# Recognition of a peroxiredoxin strand edge by a minibinder

The target was a peroxiredoxin family protein from Intrasporangiaceae. Its site comprised an exposed β-strand edge, the loop following it, and flanking helices.

Target sequence: MLPNGSPFPQLSLPTPGGDELVLPAATQGGYAVVLVYRGAWCPYCVGQLRSFATRHDLLMAENITTVALSADSRATARQTVQDLHIPFAVGCEADVPKVAKALECYTDPDMTFFQSSGFVLDTDGNIMLSLYSSGPIGRLGPADVSGFVNRRRDKNGATAS

Starting minibinder, 63 residues: MRRTYHLYLRYGGKPIHIYVSTDLDPEEGIDLLLRVFRNSEEDFEEEEEEFEEVEITVSEEEN

Structure prediction before any mutation:
Amino acid sequence: MLPNGSPFPQLSLPTPGGDELVLPAATQGGYAVVLVYRGAWCPYCVGQLRSFATRHDLLMAENITTVALSADSRATARQTVQDLHIPFAVGCEADVPKVAKALECYTDPDMTFFQSSGFVLDTDGNIMLSLYSSGPIGRLGPADVSGFVNRRRDKNGATAS
Amino acid sequence: MRRTYHLYLRYGGKPIHIYVSTDLDPEEGIDLLLRVFRNSEEDFEEEEEEFEEVEITVSEEEN
């Protein structure tokens, strides 16, 4: 597992819109949640992505940016973004052996998709929380992320006014 | 203090490991571990396989 307090590994992935998703640079200056999901075929993953899409504006108001990534094809990821009205970046076509080694994520036995993982990053792109699952269950929700970040922000920013 | 919160269980006869690593105090960390596990309890008609051998372990991450 990646150590807490360490920088999130540098990754670059295509997105359905044609831009590259470059982590952690894309979230620098704000808190972030990085969702590594199994694929659009997984109803648990769809539910997770939908919940983050629904609460995106609230998270952004708290300076929390959501990004997600998977091994799904560009066409599949485009359909997912359209169907769920996802307002945040979704990396696609991840090289599963390479990315799973870098993030230390679990995969299926043939290394064709990631098992669910999640990371909460500070404003410098350092890991504050990591979640790893070896199977289909276990994933971050938007309320979990909001509560975690706000508790940290309150400790550090108690004198901000 | 950073800690790793580990949930081990069997689901549909297969071992599943869920790890949360963070600086939460044990009470909060265990609560979060249980919530991230339950975030997958969706309203699907064909699910509800038994969870067996459930164990929670907390370990400190060194400095």
């Amino acid at each position: 597992m990646l150590p807490n307090g360490s920088p999130f590994p540098q990754l670059s992935l295509p997105t359905p819109g044609g831009d590259e998703l470059v982590l952690p640079a894309a979230t620098q200056g704000g808190y972030a949640v990085v969702l590594v999901y199994r694929g659009a075929w997984c109803p648990y993953c769809v539910g997770q992505l939908r919940s983050f899409a629904t609460r995106h504006d609230l998270l952004m108001a708290e300076n929390i940016t959501t990004v997600a990534l998977s091994a799904d094809s560009r066409a599949t990821a485009r359909q997912t973004v359209q169907d769920l009205h996802i307002p945040f970046a979704v990396g696609c076509e991840a090289d599963v052996p390479k990315v799973a080694k870098a993030l230390e994520c679990y995969t299926d036995p043939d290394m064709t998709f990631f098992q669910s993982s999640g990371f909460v990053l500070d404003t410098d792109g350092n890991i504050m929380l990591s979640l790893y699952s070896s199977g289909p269950i276990g994933r971050l929700g938007p309320a979990d992320v909001s509560g975690f970040v706000n508790r940290r922000r309150d400790k550090n920013g108690a004198t901000a006014s | 203090m950073r800690r790793t919160y580990h949930l081990y269980l069997r689901y549909g006869g297969k071992p599943i490991h869920i790890y949360v690593s963070t600086d939460l105090d044990p009470e909060e960390g265990i609560d979060l571990l249980l919530r991230v596990f339950r975030n997958s309890e969706e309203d699907f008609e064909e699910e509800e396989e038994e969870f067996e051998e459930v164990e929670i372990t907390v370990s400190e991450e060194e400095n």

The binder's second strand paired with the target backbone from Ser130 to Ser134, its helix lay against target Asp144 and Arg151, and the following loop reached target Tyr44. All structures and effects on binding came from computation, not experiment. Each trial modified the baseline, the best design up to that point, and substitutions were retained only where stated. Residues belong to the binder unless assigned to the target.

## The paired strand and the loop beyond the helix

In trial 1, the binder carrying p.Thr22Phe + p.Phe44Gln was predicted to be far weaker than the baseline. Phe22 reached target Phe148 but lost threonine's hydrogen bond to the target Met128 backbone, and the neighbouring salt bridge from Asp23 to target Arg152 disappeared. Gln44 only grazed target Tyr44, where phenylalanine had packed. Either substitution could have been responsible.

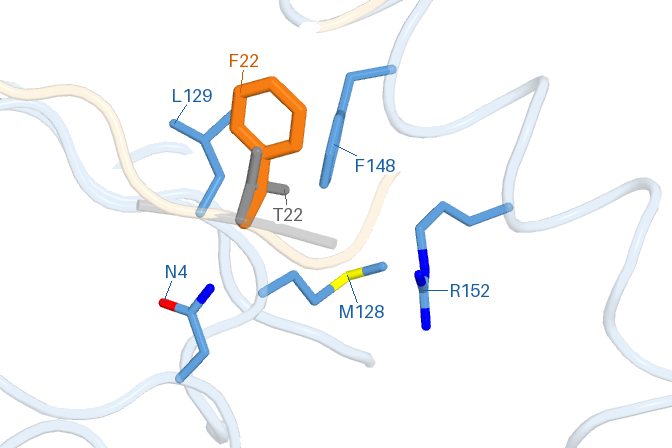
The p.Thr22Phe site near target Met128, Leu129 and Phe148, with the old side chain gray, the new one orange and target residues blue. Only one of the repeated predictions is pictured each time, with dashes for its possible hydrogen bonds; the description keeps to bonds found in a majority of the models.

When p.Phe44Leu + p.Glu47Ser was applied in trial 2, predicted binding stayed about level. Leu44 still rested on target Tyr44 and added target Ile137, while position 47 made no lasting contact in either form. An aromatic ring appeared dispensable at position 44.

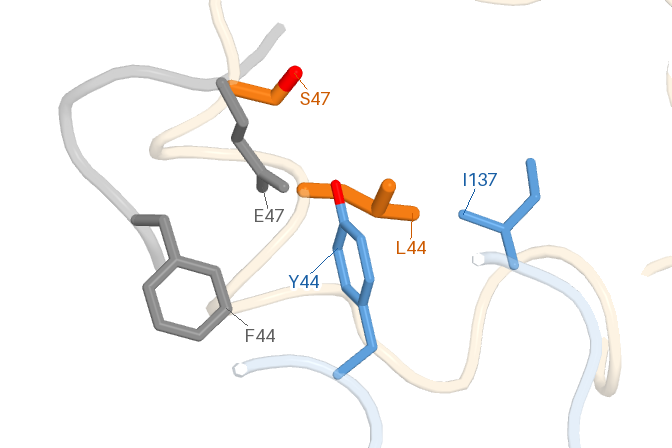
The p.Phe44Leu + p.Glu47Ser sites with target Tyr44 and Ile137, the old binder superposed on the new pose.

Introduced in trial 3, p.Thr22Ile + p.Asp23Glu + p.Arg35Gln + p.Glu61Ser severely impaired modelled binding. Ile22, like phenylalanine, gave up the bond to target Met128. Glu23 and Gln35 stayed beside target Arg152 and Asp144, respectively, but without the original salt bridges, and Ser61 made no stable contact. The polar losses plausibly outweighed the added packing.

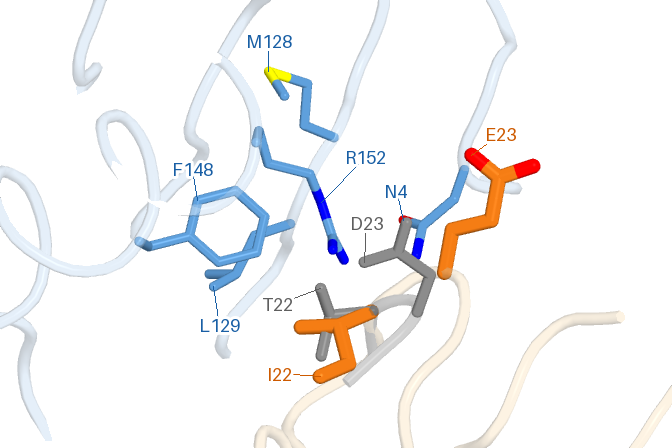
The p.Thr22Ile + p.Asp23Glu sites near target Met128, Phe148 and Arg152.

Following p.His17Asn + p.Asp43Thr in trial 4, the binder was expected to bind more tightly. Asn17 preserved the backbone bonds to target Ser134. Thr43 settled against target Tyr44, whereas aspartate had lacked a steady partner, and Tyr11 and Ser40 also gained contacts there. Fuller engagement of that tyrosine may explain the gain. Both substitutions entered the baseline.

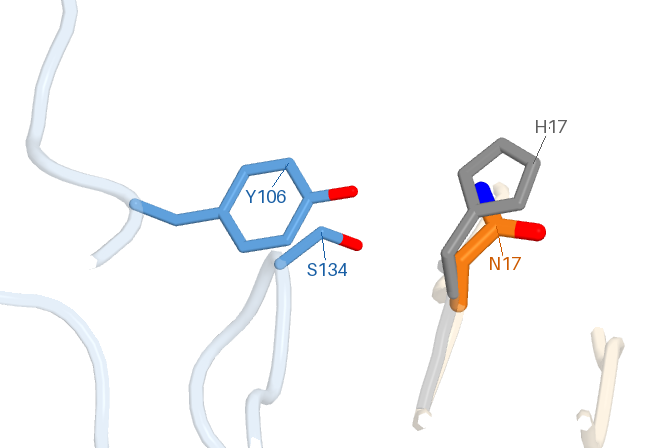
The p.His17Asn site with target Tyr106 and Ser134.

## The helix and its neighbours

Carrying p.Asn17Asp + p.Glu28Arg + p.Phe37Ala + p.Thr43Tyr, the binder of trial 5 was predicted to be stronger. Tyr43 extended along the target helix to Gly47, Gln48 and Ser51. Asp17 kept its backbone bonds, and position 37 remained marginal. Arg28 replaced a salt bridge to target Arg151 with a close approach of like charges, which hardly explained an improvement. No substitution was isolated, and all four were retained.

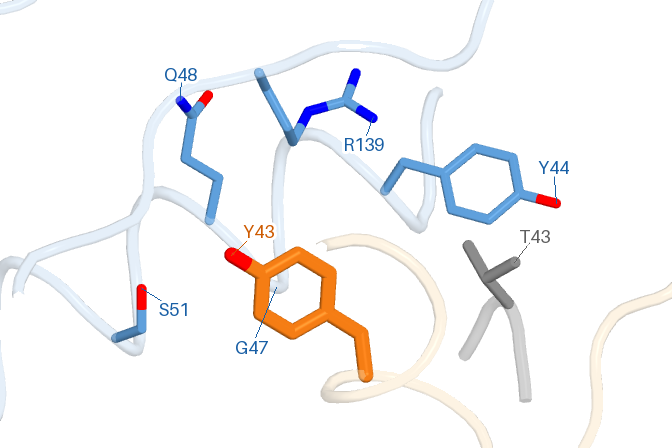
The p.Thr43Tyr site with target Tyr44, Gly47, Gln48 and Ser51, the old binder superposed on the new pose.

With p.Arg28Phe + p.Asn39Gln applied in trial 6, computed binding fell sharply. Phe28 gained hydrophobic contact with target Leu129 and Phe148, but Thr22 lost its bond to target Met128. Gln39 lost asparagine's hydrogen bonds to target Asp144 and the target Arg139 backbone, perhaps because the extra methylene misplaced the amide.

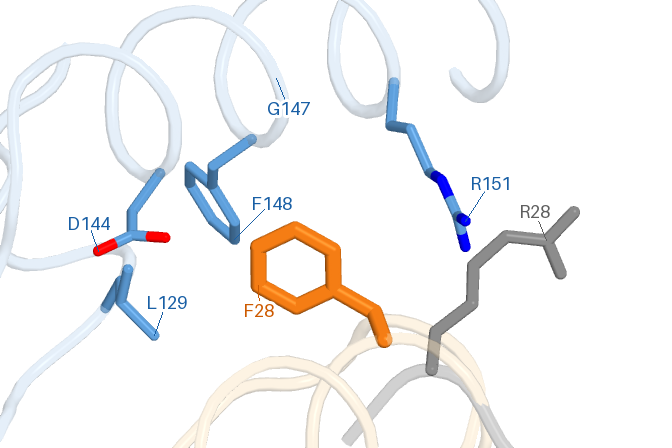
The p.Arg28Phe site near target Leu129, Phe148 and Arg151.

## Side chains along the strands

When introduced in trial 7, p.Ser21Asp + p.Phe44Ile had little effect on predicted binding. Asp21 lost a backbone bond to target Asn4 but stayed paired with target Ser130. Ile44 covered target Pro43 and Tyr44 as phenylalanine had, again suggesting that aliphatic bulk sufficed.

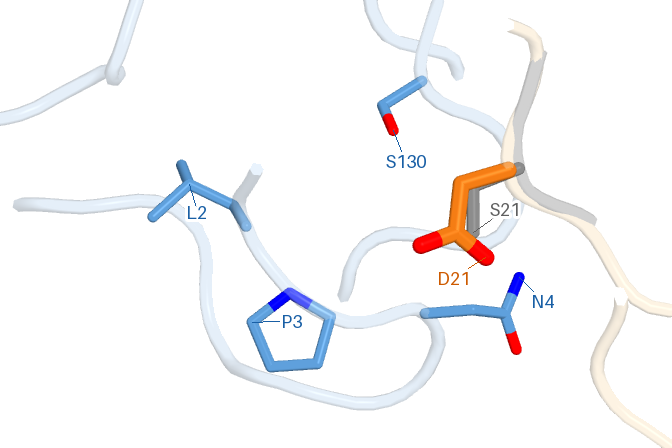
The p.Ser21Asp site with target Asn4 and Ser130.

Following p.Ile18Val + p.Asn39Ile in trial 8, the binder was expected to bind less tightly. The shorter Val18 touched target Gly138 but no longer Ile137. Ile39, lacking a polar side chain, released target Arg139 and Asp144. Both replacements of Asn39 had thus accompanied a decline, although neither was tested alone.

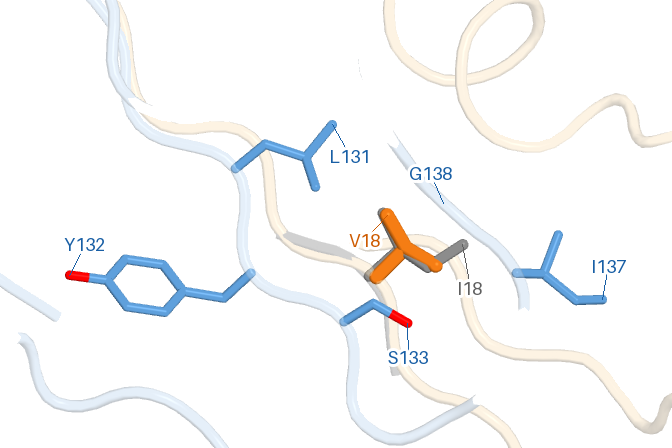
The p.Ile18Val site near target Ile137 and Gly138.

Carrying p.Ile16Val + p.Tyr19Ala + p.Leu32Phe + p.Tyr43Phe in trial 9, the binder was modelled as weaker. Val16 exchanged target Pro136 and Ile137 for Gly135, Ala19 lost target Tyr106, and Phe43 retained only target Gly47. Phe32 added target Leu129 and Leu140, apparently without compensating for the packing lost elsewhere.

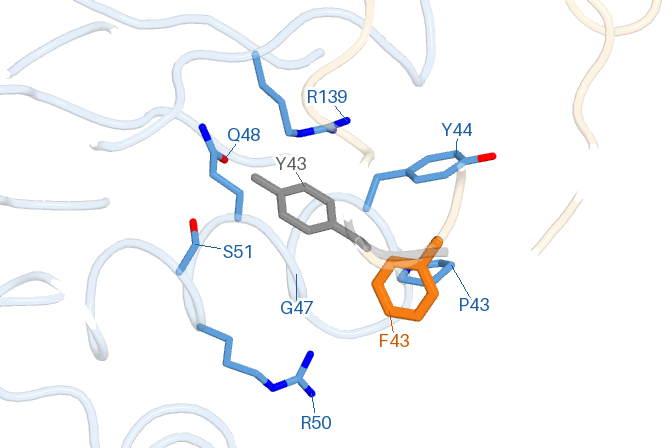
The p.Tyr43Phe site beside target Gly47, Gln48 and Ser51.

When p.Ile16Lys + p.Asp23His was applied in trial 10, predicted binding dropped steeply. Lys16 left target Pro136 and Ile137, a nonpolar surface probably ill suited to its charge, and Tyr11 and Phe51 also lost that isoleucine. His23 lay against target Asn4 instead of forming a salt bridge to target Arg152.

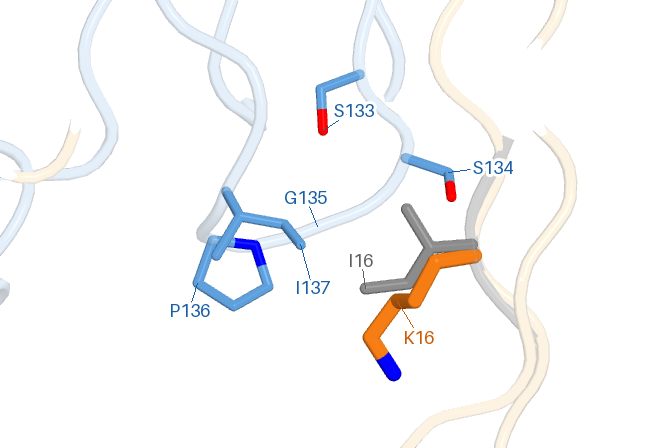
The p.Ile16Lys site with target Ser134, Pro136 and Ile137.

Introduced in trial 11, p.Leu9Gln + p.Tyr19His greatly impaired computed binding. His19 kept tyrosine's partners and even added a hydrogen bond to target Tyr106. Position 9 only brushed target Ile137 in either form, although Ile18 lost its contact there. These changes did not account for so large a decline.

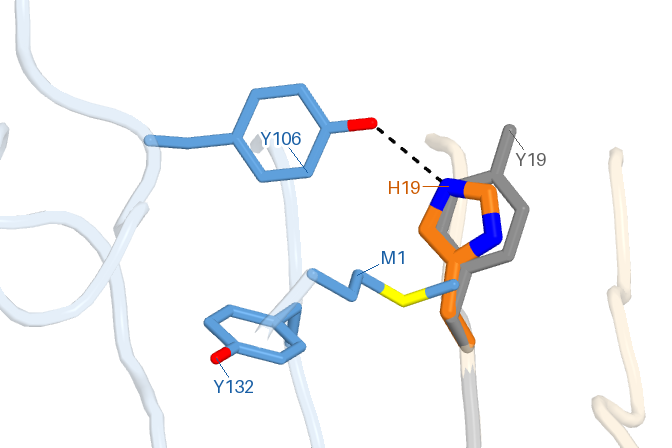
The p.Tyr19His site with target Met1, Tyr106 and Tyr132.

## The target loop and its flanking helices

Following p.Arg28Glu + p.Tyr43Phe in trial 12, the binder was expected to bind about as tightly as the baseline. Glu28 restored the salt bridge to target Arg151, and Phe43 spread onto the target segment from Arg139 to Pro142. Together, better charge pairing and broader contact brought no evident benefit.

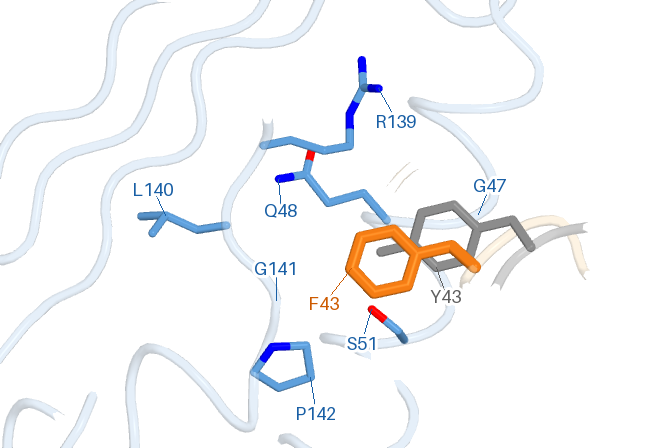
The p.Tyr43Phe site with target Gly47, Gln48, Ser51 and Arg139 through Pro142.

Carrying p.Ile16Ala + p.Val36Glu in trial 13, the binder was predicted to be much weaker. Ala16 no longer reached target Pro136. Glu36 kept valine's contacts and added a hydrogen bond to the target Gly141 backbone, but placed a carboxylate near target Leu131, Leu140 and Asp144. Burying that charge beside another acid was probably costly.

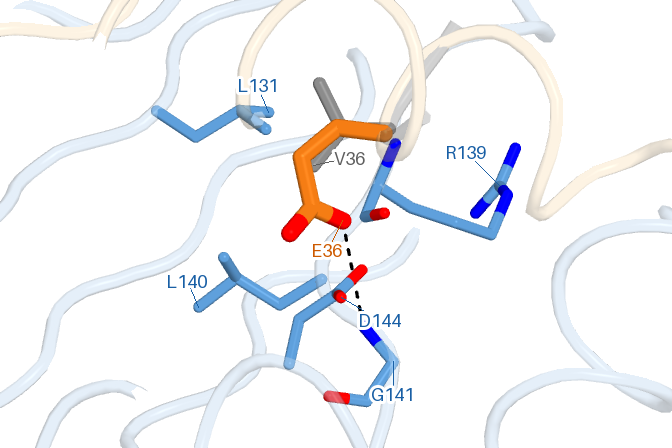
The p.Val36Glu site among target Leu131, Leu140, Gly141 and Asp144.

With p.Tyr11Asn + p.Val20Thr + p.Tyr43Pro + p.Phe44Leu applied in trial 14, modelled binding fell heavily. Positions 11, 43 and 44 all lost sustained contact, withdrawing from target Tyr44 and its surroundings, while the more polar Thr20 lost target Leu129. Since Leu44 had been tolerated in trial 2, its detachment may have followed from proline reshaping the loop.

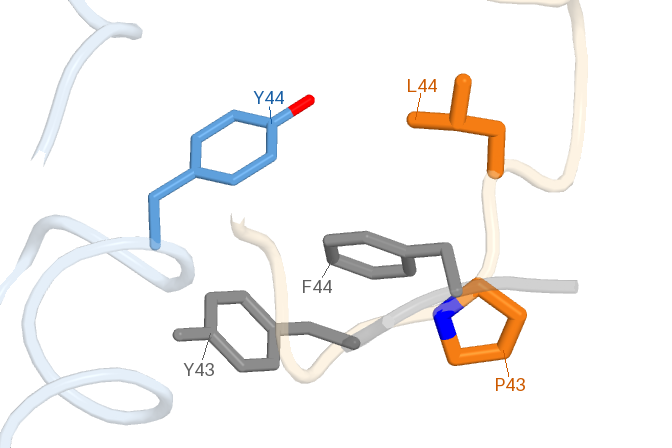
The p.Tyr43Pro + p.Phe44Leu sites with target Tyr44, the old binder superposed on the new pose.

When introduced in trial 15, p.Ser21Asp + p.Tyr43Asp left predicted binding essentially unchanged. Asp21 again preserved the strand pairing. Asp43 traded tyrosine's packing along the target helix for a salt bridge to target Arg50, which may have offset the loss.

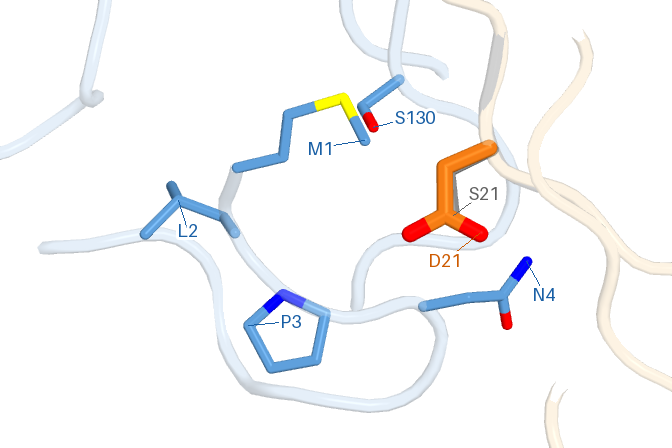
The p.Ser21Asp site near target Met1, Asn4 and Ser130.

Following p.Tyr11Phe + p.Asp17Asn in trial 16, the binder was expected to bind more tightly. Tyr11 had hydrogen-bonded to target Tyr44 and touched target Ile137; Phe11 packed against both and against target Pro136. Removing the hydroxyl plausibly suited this nonpolar patch. Asn17 kept the same backbone bonds, though loss of the charge could also have contributed. Both substitutions entered the baseline.

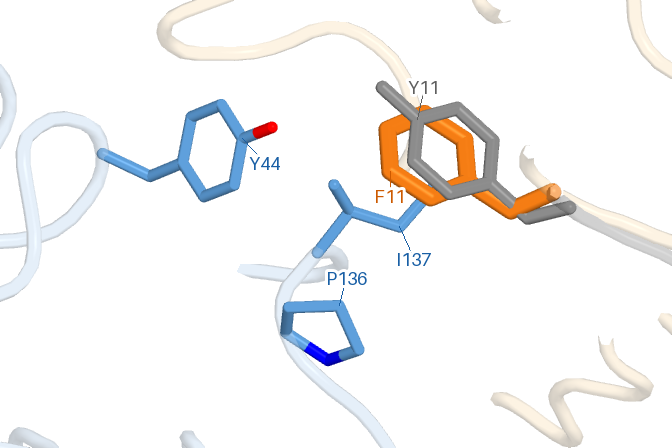
The p.Tyr11Phe site with target Tyr44, Pro136 and Ile137.

Carrying p.Ile18Phe + p.Tyr43Asp in trial 17, the binder was modelled as far weaker. Phe18 added target Ser133 and Ile137, but Phe11 lost target Pro136, possibly through crowding. Asp43 gave up target Pro43, Tyr44 and Gly47 and, unlike in trial 15, found no salt bridge in return.

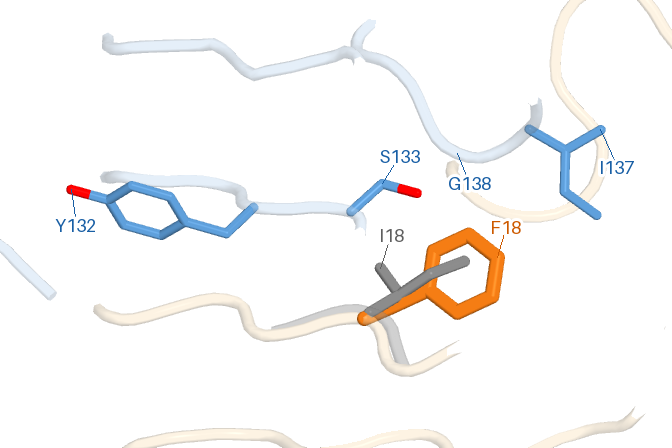
The p.Ile18Phe site near target Ser133, Ile137 and Gly138.

When p.Arg35Ala + p.Ala37Val was applied in trial 18, computed binding went down. Ala35 could not form arginine's salt bridge to target Asp144, while Val37, like alanine, merely skimmed target Ile137 and Gly138. The missing charge pair was the likelier cause.

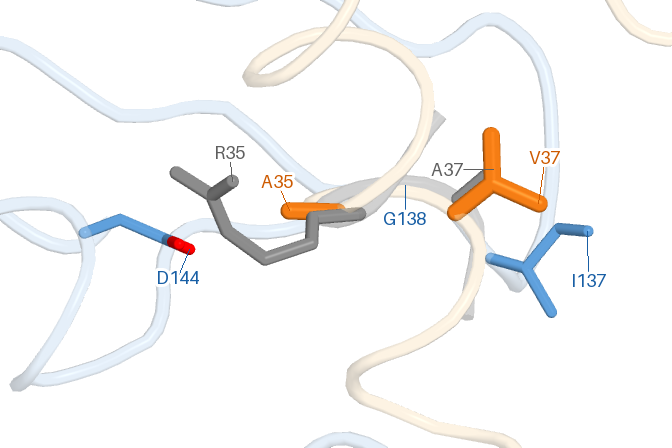
The p.Arg35Ala + p.Ala37Val sites with target Ile137, Gly138 and Asp144.

## The interface as a whole

The best design came from trial 16 and differed from the start by p.Tyr11Phe + p.His17Asn + p.Glu28Arg + p.Phe37Ala + p.Asp43Tyr. It was predicted to bind far better than the starting binder, through a confidently modelled interface.

Final sequence: MRRTYHLYLRFGGKPINIYVSTDLDPERGIDLLLRVARNSEEYFEEEEEEFEEVEITVSEEEN

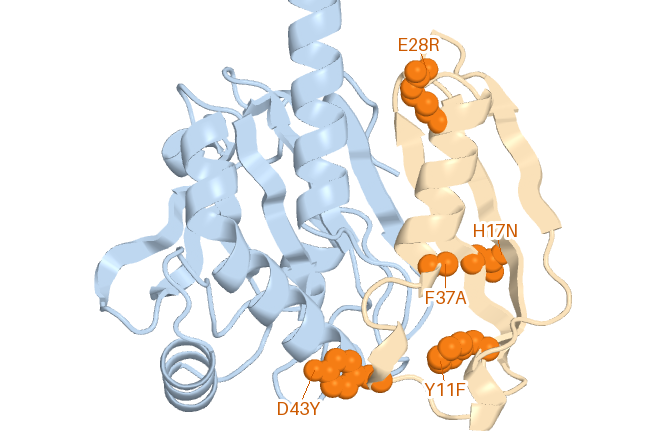
The final complex, with the target pale blue, the binder pale orange and side chains differing from the start as orange spheres.

The predictions favored a strand paired with target Ser130 to Ser134 and supported by nonpolar packing: Phe11 and Ile16 on target Pro136 and Ile137, Tyr19 on target Met1 and Tyr106, and Val20 and Val36 on target Leu131. Around target Tyr44, they favored a hydrophobic residue at position 44 and an engaged side chain at 43, either aromatic or salt-bridged. The preferred polar anchors were Thr22, Asp23, Arg35 and Asn39, which met target Arg152, Asp144 and exposed backbone. Position 21 tolerated aspartate, and position 28 either charge.

Because substitutions were always combined, these assignments remained inferences. The predictions disfavored designs with bulky hydrophobes at 22, shortened or charged residues at 16, an acid at 36, proline at 43, a resized Ile18, replacements of Tyr19, or added packing at the expense of the polar anchors.